The target was the cytotoxic translational repressor of a bacterial toxin-antitoxin stability system.

Target sequence: MKWIIETTKKAGKQLNKLPESARLAYFTLAKEMELYGPYRTNWQHYGKLKNSDDCYHCHIVSGKPTYVVCWEIQDKKLKILEVYYVGTHENVPY

Starting antibody Fv, numbered sequentially along each chain: VH: EVQLVESGGGLVQPGGSLRLSCAASGLSLSDYDMSWVRQAPGKGLEWVSVFDDSGNTYNADSVKGRFTISRDNSKNTLYLQMNSLRAEDTAVYYCARILASQILDVWGQGTTVTVSS VL: DIQMTQSPSSLSASVGDRVTITCRASQSDRTIVNWYQQKPGKAPKLLIYATDYLASGVPSRFSGSGSGTDFTLTISSLQPEDFAIYYCQEARYKTYIITFGPGTKVDIK

Nothing here was measured; all structures and effects on binding are computed predictions.

Round 1 was VH I103M + VL Y49I + VL T51D. VH I103 in CDR-H3 grazed target L24 and T28, framework residue VL Y49 lay against L24, and VL T51 in CDR-L2 had no lasting contact. The variant had much lower predicted affinity than the reference, at this point the starting design. It could not be placed reliably on the target, and no single swap could be blamed.

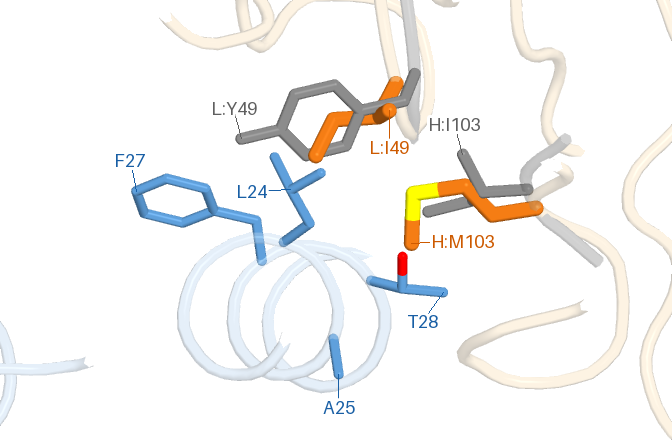
VL Y49I and VH I103M near target L24, A25, F27 and T28, with old side chains in gray, new ones in orange and target residues in blue. Each close-up shows one of several predicted models, with close polar atoms joined by dashes; the discussion ignores those that don't recur across predictions.

Round 2 tried VH S101Q + I103T in CDR-H3, where S101 had no stable contact and I103 only brushed target L24 and T28. For this pair, predicted binding was much higher, and it became the reference. VH Q101 hydrogen-bonded to the backbone of target N42, and VH T103 settled against L24. VH D31 gained a backbone hydrogen bond to target S62, while VL Y93 lost contact with target W43. Glutamine may have reached a loop that serine could not, though neither swap was tested alone.

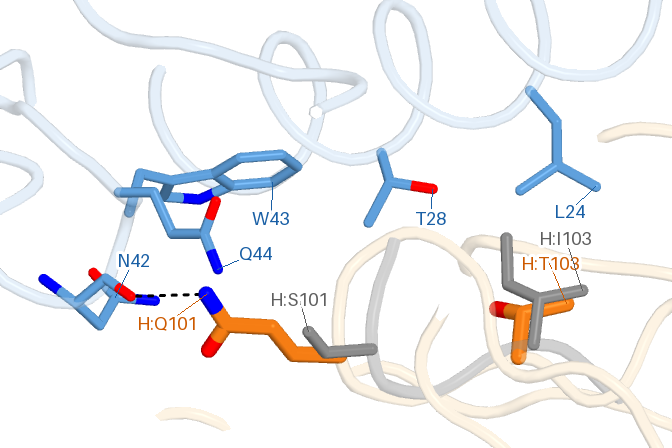
VH I103T and S101Q with target L24, T28, N42, W43 and Q44.

Round 3 combined VH D31Q + VL D52R. VH D31 in CDR-H1 had its backbone bond to target S62 and touched G63, while VL D52 in CDR-L2 formed a salt bridge with target K31. The prediction was that these swaps greatly weakened binding, and no dependable pose emerged. Arginine facing lysine would turn attraction into repulsion, a plausible cause, although VH D31Q may also have contributed.

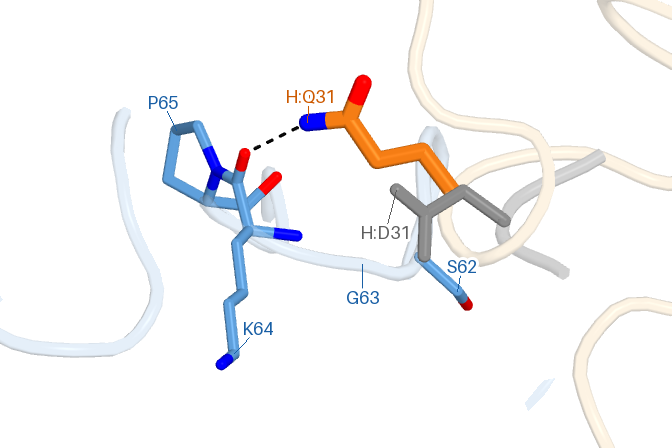
VH D31Q beside target S62, G63, K64 and P65.

Round 4 made the single swap VH R97H at the base of CDR-H3, where the arginine only skimmed target S21. Going by the model, it probably impaired binding severely, and the pose became uncertain. So faint a contact does not explain the loss; the arginine may instead have supported the loop's shape.

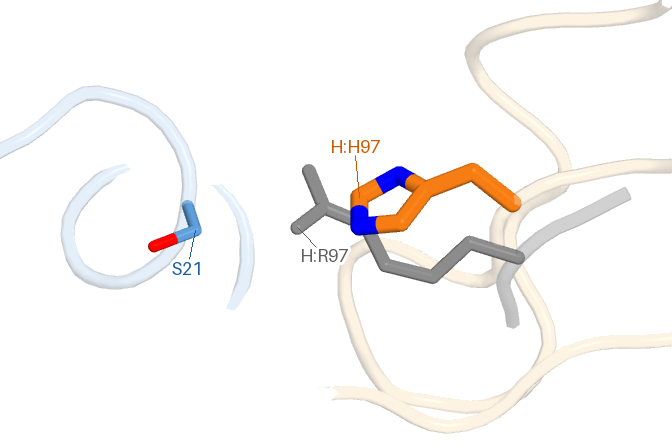
VH R97H and target S21.

Round 5 tested VL Y49D, replacing the tyrosine that rested on target L24. This variant's predicted affinity was far below that of the reference, with no clear binding pose. A short, charged aspartate was presumably a poor substitute for a broad ring covering an exposed leucine on the target helix.

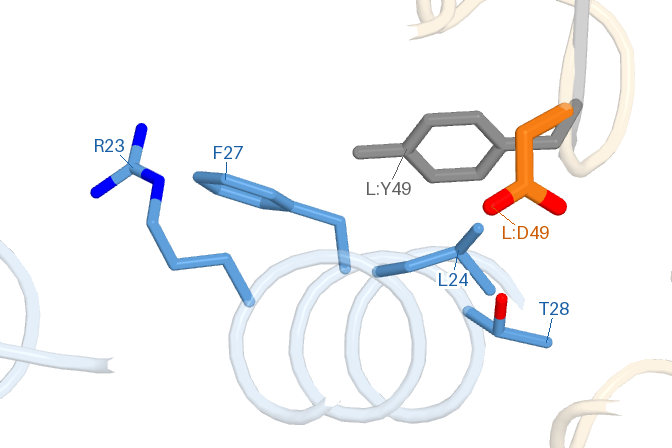
VL Y49D, laid onto the reference pose, with target R23, L24, F27 and T28.

Round 6 was VH A100F in CDR-H3. The alanine sat against target A25, T28 and W43. For this swap, computed binding was much lower, and the model found no convincing way to seat the antibody. A methyl group already touching both the helix and the tryptophan probably left too little room for a phenyl ring.

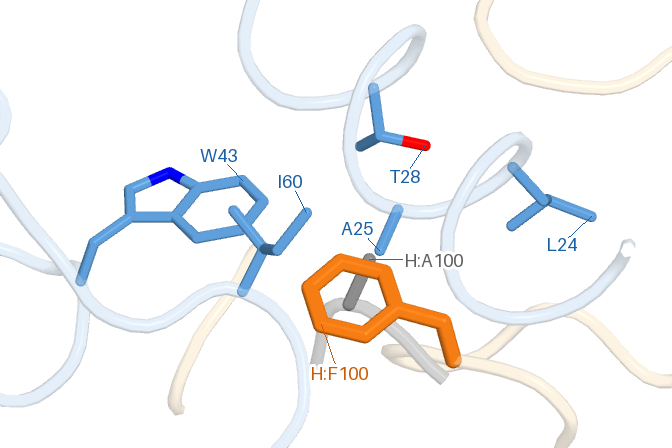
VH A100F among target L24, A25, T28, W43 and I60.

Round 7 changed the neighboring residue with VH L99E. The leucine had lain against target S21 and L24. The expectation from the model was that binding weakened sharply. Glutamate still touched both residues, but the hydrogen bonds from VH D31 to target S62 and from VH Q101 to the target N42 backbone disappeared. Holding a charge against a leucine was likely costly, and may have shifted the loop.

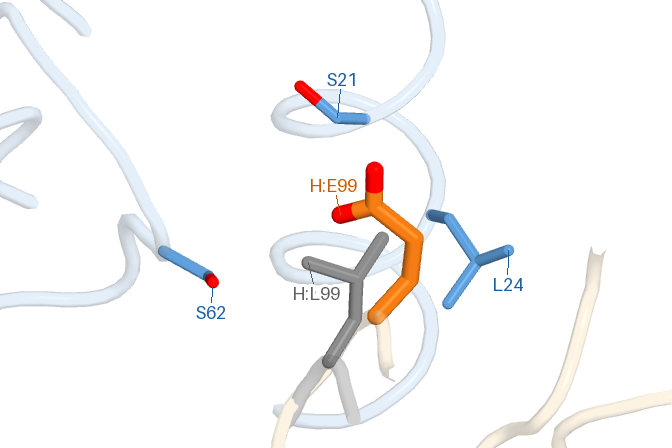
VH L99E with target S21, L24 and S62.

Round 8 brought together VH A100S + VL I32P + VL Y49E. VH A100 touched target A25, T28 and W43, VL I32 in CDR-L1 leaned on target K31 and E32, and VL Y49 covered target L24. The set probably impaired binding heavily, according to the prediction, and gave no trustworthy pose. An acid at VL 49 echoed round 5, but the effects of the serine and proline could not be separated from it.

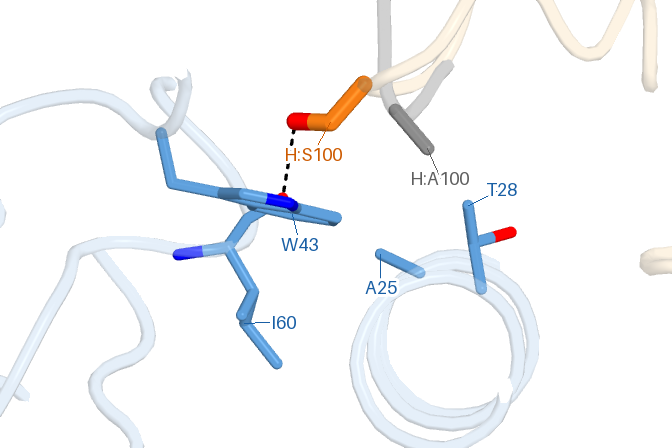
VH A100S with target A25, T28, W43 and I60.

Round 9 was VH D53T + VH A100L + VL I32V. VH D53 in CDR-H2 hydrogen-bonded to target Q44 and S62, VH A100 met target A25, T28 and W43, and VL I32 met target K31 and E32. The variant had far lower predicted affinity than the reference, and its placement was unresolved. Leucine may have crowded the alanine's site, as suspected for phenylalanine, though the other swaps could also have mattered.

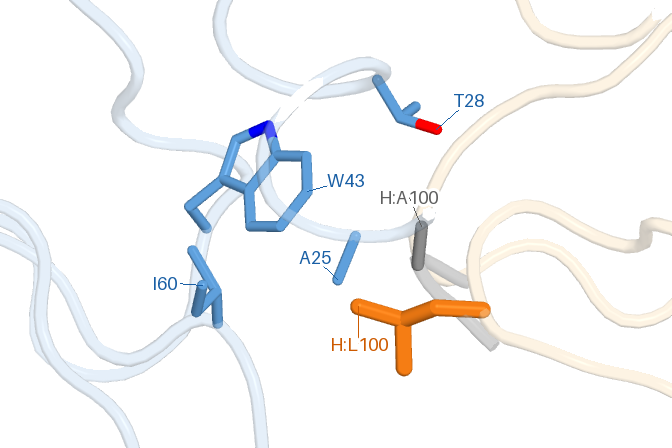
VH A100L with target A25, T28, W43 and I60.

Round 10 tested VL R30P in CDR-L1. The arginine had hydrogen-bonded to target N42 in the starting design, but in the reference it only grazed target Y36. For this swap, predicted binding was higher, and it was carried forward. The backbone hydrogen bond to target Y36 now came from VL P30 instead of VL T31, and VL I32 gained contact with target L35. VH Q101 switched from the backbone of target N42 to its side chain. Proline may have stiffened the loop in a suitable shape while removing a little-used arginine.

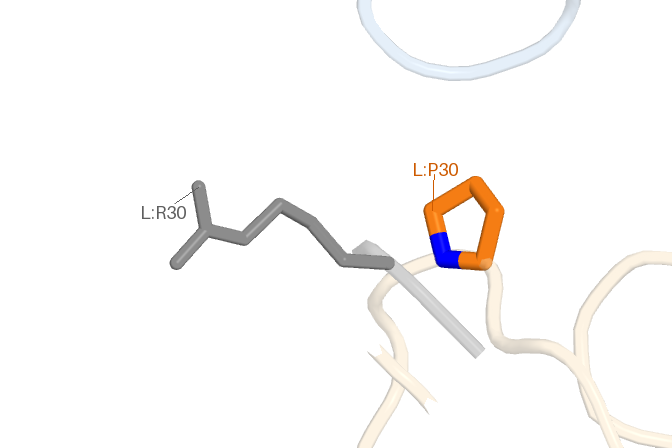
VL R30P, with the earlier binder laid onto the new pose and no target residue close enough to be drawn.

Round 11 made the swap VL I32S. The isoleucine now rested against target K31, E32 and L35. The prediction was a large weakening of binding. Serine kept only a faint touch on K31, which suggested that the site needed enough hydrocarbon to cover the leucine and the aliphatic stems of the charged residues.

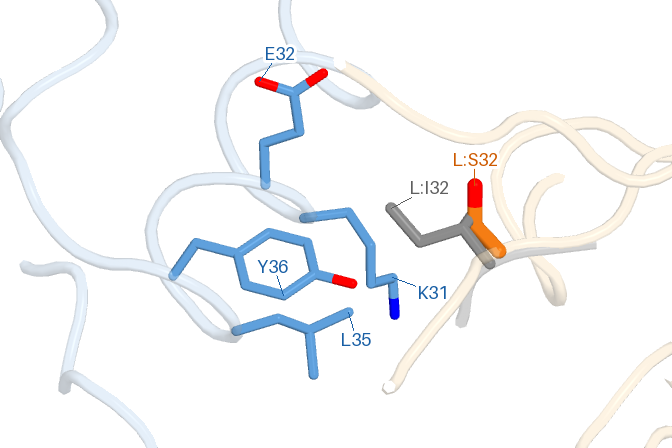
VL I32S facing target K31, E32, L35 and Y36.

Round 12 combined VH R97K + VL Y53T + VL Y93I. VH R97 brushed target S21, VL Y53 in CDR-L2 lay on target F27, and VL Y93 in CDR-L3 touched target E32, Y36 and N42. Together they probably did great harm to binding, as modelled, and left no reliable pose. Lysine kept the charge, but it may not have replaced arginine structurally, or the loss of the rings may have been enough.

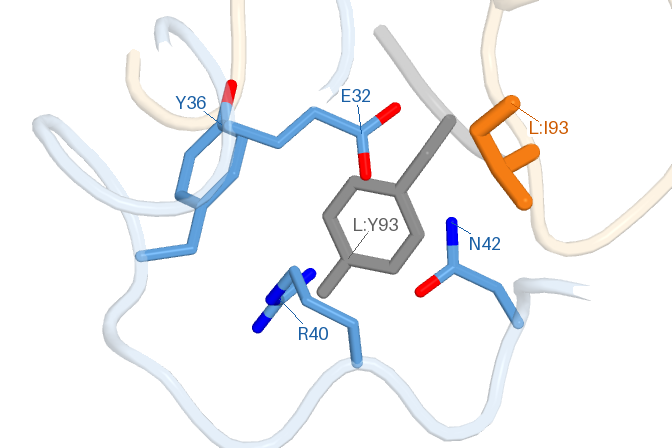
VL Y93I, laid onto the reference pose, with target E32, Y36, R40 and N42.

Round 13 tried VL Y53L + Y93V, replacing the tyrosine on target F27 and the one spanning target E32, Y36 and N42. This variant had lower predicted affinity than the reference. VL L53 still met F27, but VL V93 reached only N42. VH Q102 gained contact with target T28 and a hydrogen bond to E32, whereas VH Q101 lost its bond to N42 and VL I32 left L35. The smaller side chains seemed to preserve the site while covering it less well.

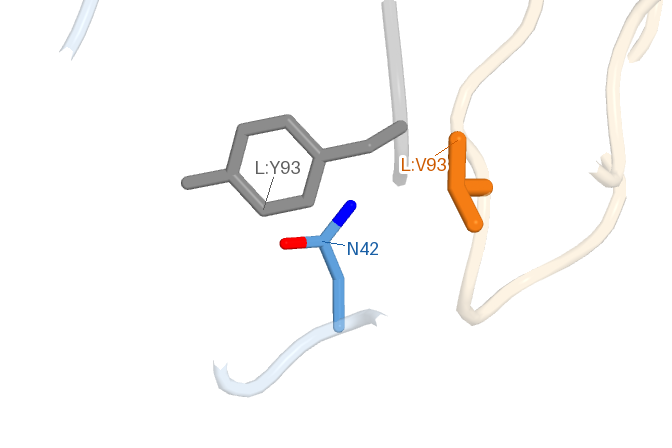
VL Y93V and target N42, with the earlier binder laid onto the new pose.

Round 14 was VH S28T + D52T + D53I. S28 in CDR-H1 and D52 in CDR-H2 had no persistent contacts, while D53 hydrogen-bonded to target Q44 and S62. For this set, computed binding was higher, and all three swaps entered the reference. VH I53 rested against target Q44, VL R92 gained contact with target Y36, and neither threonine engaged the target. The aspartate's hydrogen bonds were apparently dispensable, perhaps because they barely repaid the cost of shedding water, but the gain could not be assigned to one swap.

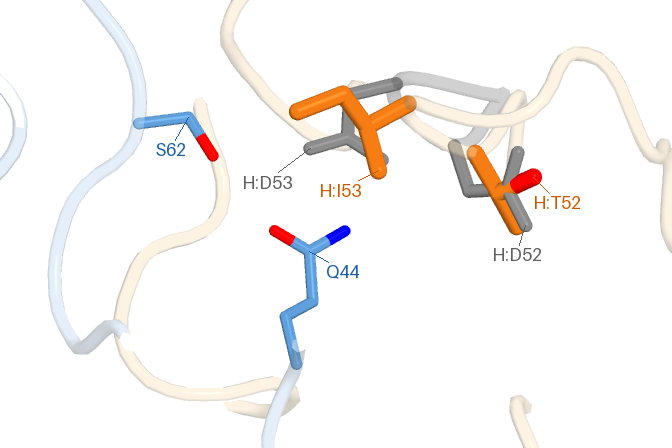
VH D53I and D52T near target Q44 and S62.

Round 15 tested VL Y49F + D52F + S56G. Y49 covered target L24, D52 paired with target K31, and S56 in CDR-L2 hydrogen-bonded to target E20 through both backbone and side chain. The model suggested that binding weakened greatly. The phenylalanines still touched L24 and K31, but the salt bridge was gone and VL G56 scarcely reached E20. VL P30 also lost its bond to target Y36, amid small shifts in packing elsewhere. The missing polar links were a likely cause, leaving the effect of Y49F itself unknown.

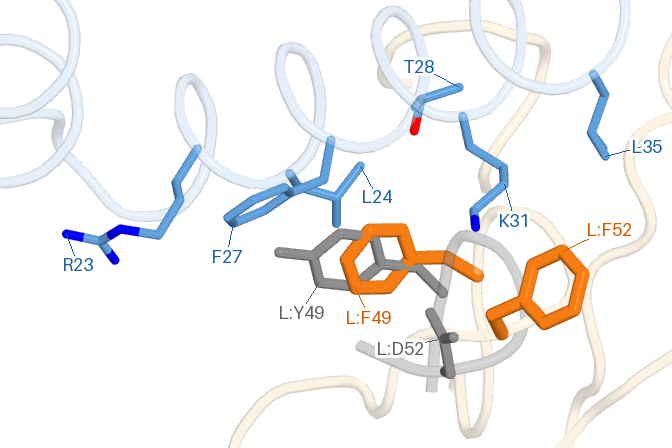
VL Y49F and D52F with target R23, L24, F27, T28, K31 and L35.

Round 16 made the single swap VL Y49Q at the contact with target L24. On the computed evidence, it probably impaired binding severely, and no pose was well supported. Since glutamine is neutral, charge alone was unlikely to explain round 5; the loss of the ring's surface fitted both results.

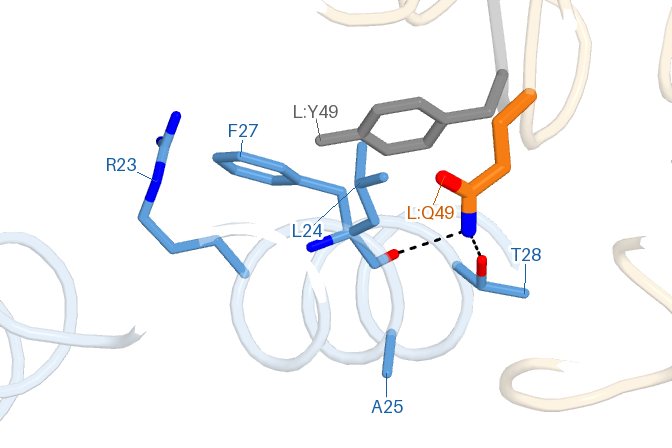
VL Y49Q with target R23, L24, A25, F27 and T28.

Round 17 paired VH Q101V + VL Y49E. The glutamine touched and hydrogen-bonded to target N42, and the tyrosine lay on target L24. The variant's predicted affinity was far below that of the reference, and its pose was indeterminate. Valine has no side-chain group for hydrogen bonding, but removing the tyrosine might have sufficed.

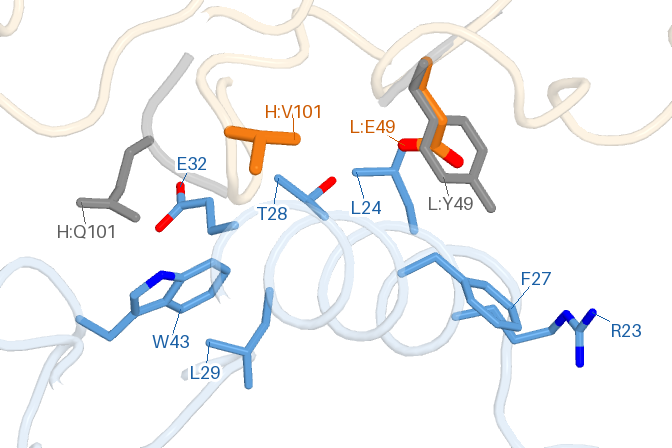
VH Q101V and VL Y49E, laid onto the reference pose, with target R23, L24, F27, T28, L29, E32 and W43.

The best design was the reference from round 14, carrying VH S28T + D52T + D53I + S101Q + I103T and VL R30P. It had a confidently modelled interface and much higher predicted affinity than the starting design.

Final sequence: VH: EVQLVESGGGLVQPGGSLRLSCAASGLTLSDYDMSWVRQAPGKGLEWVSVFTISGNTYNADSVKGRFTISRDNSKNTLYLQMNSLRAEDTAVYYCARILAQQTLDVWGQGTTVTVSS VL: DIQMTQSPSSLSASVGDRVTITCRASQSDPTIVNWYQQKPGKAPKLLIYATDYLASGVPSRFSGSGSGTDFTLTISSLQPEDFAIYYCQEARYKTYIITFGPGTKVDIK

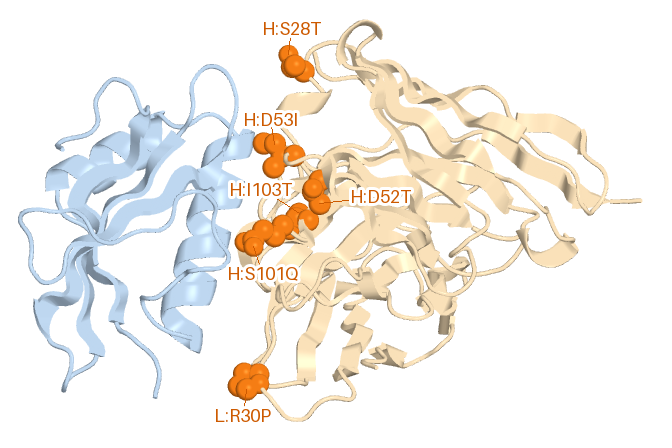
The final complex, with the target in pale blue, the binder in pale orange and side chains that differ from the start as orange spheres.

The predictions favored a close, largely nonpolar fit along the target helix from E20 to Y36. Target L24 was covered by VH L99, VH T103 and the ring of VL Y49, and target F27 by VL Y53. Single swaps pointed to a leucine-like residue at VH 99, an aromatic at VL 49, a small side chain at VH 100 beside target T28 and W43, and a sizeable aliphatic at VL 32 against target K31, E32 and L35.

Around that core, the preferred design had an acid at VL 52 for target K31, serine at VL 56 for target E20, and glutamine at VH 101 and tyrosine at VL 93 for target N42, although these positions were only changed in combinations. Proline suited VL 30 next to target Y36, and isoleucine was accepted at VH 53 beside target Q44. The predictions argued against polar replacements for VL Y49, a charge at VH 99, bulk at VH 100, a small polar residue at VL 32, and replacing VH R97, however slight its contact looked.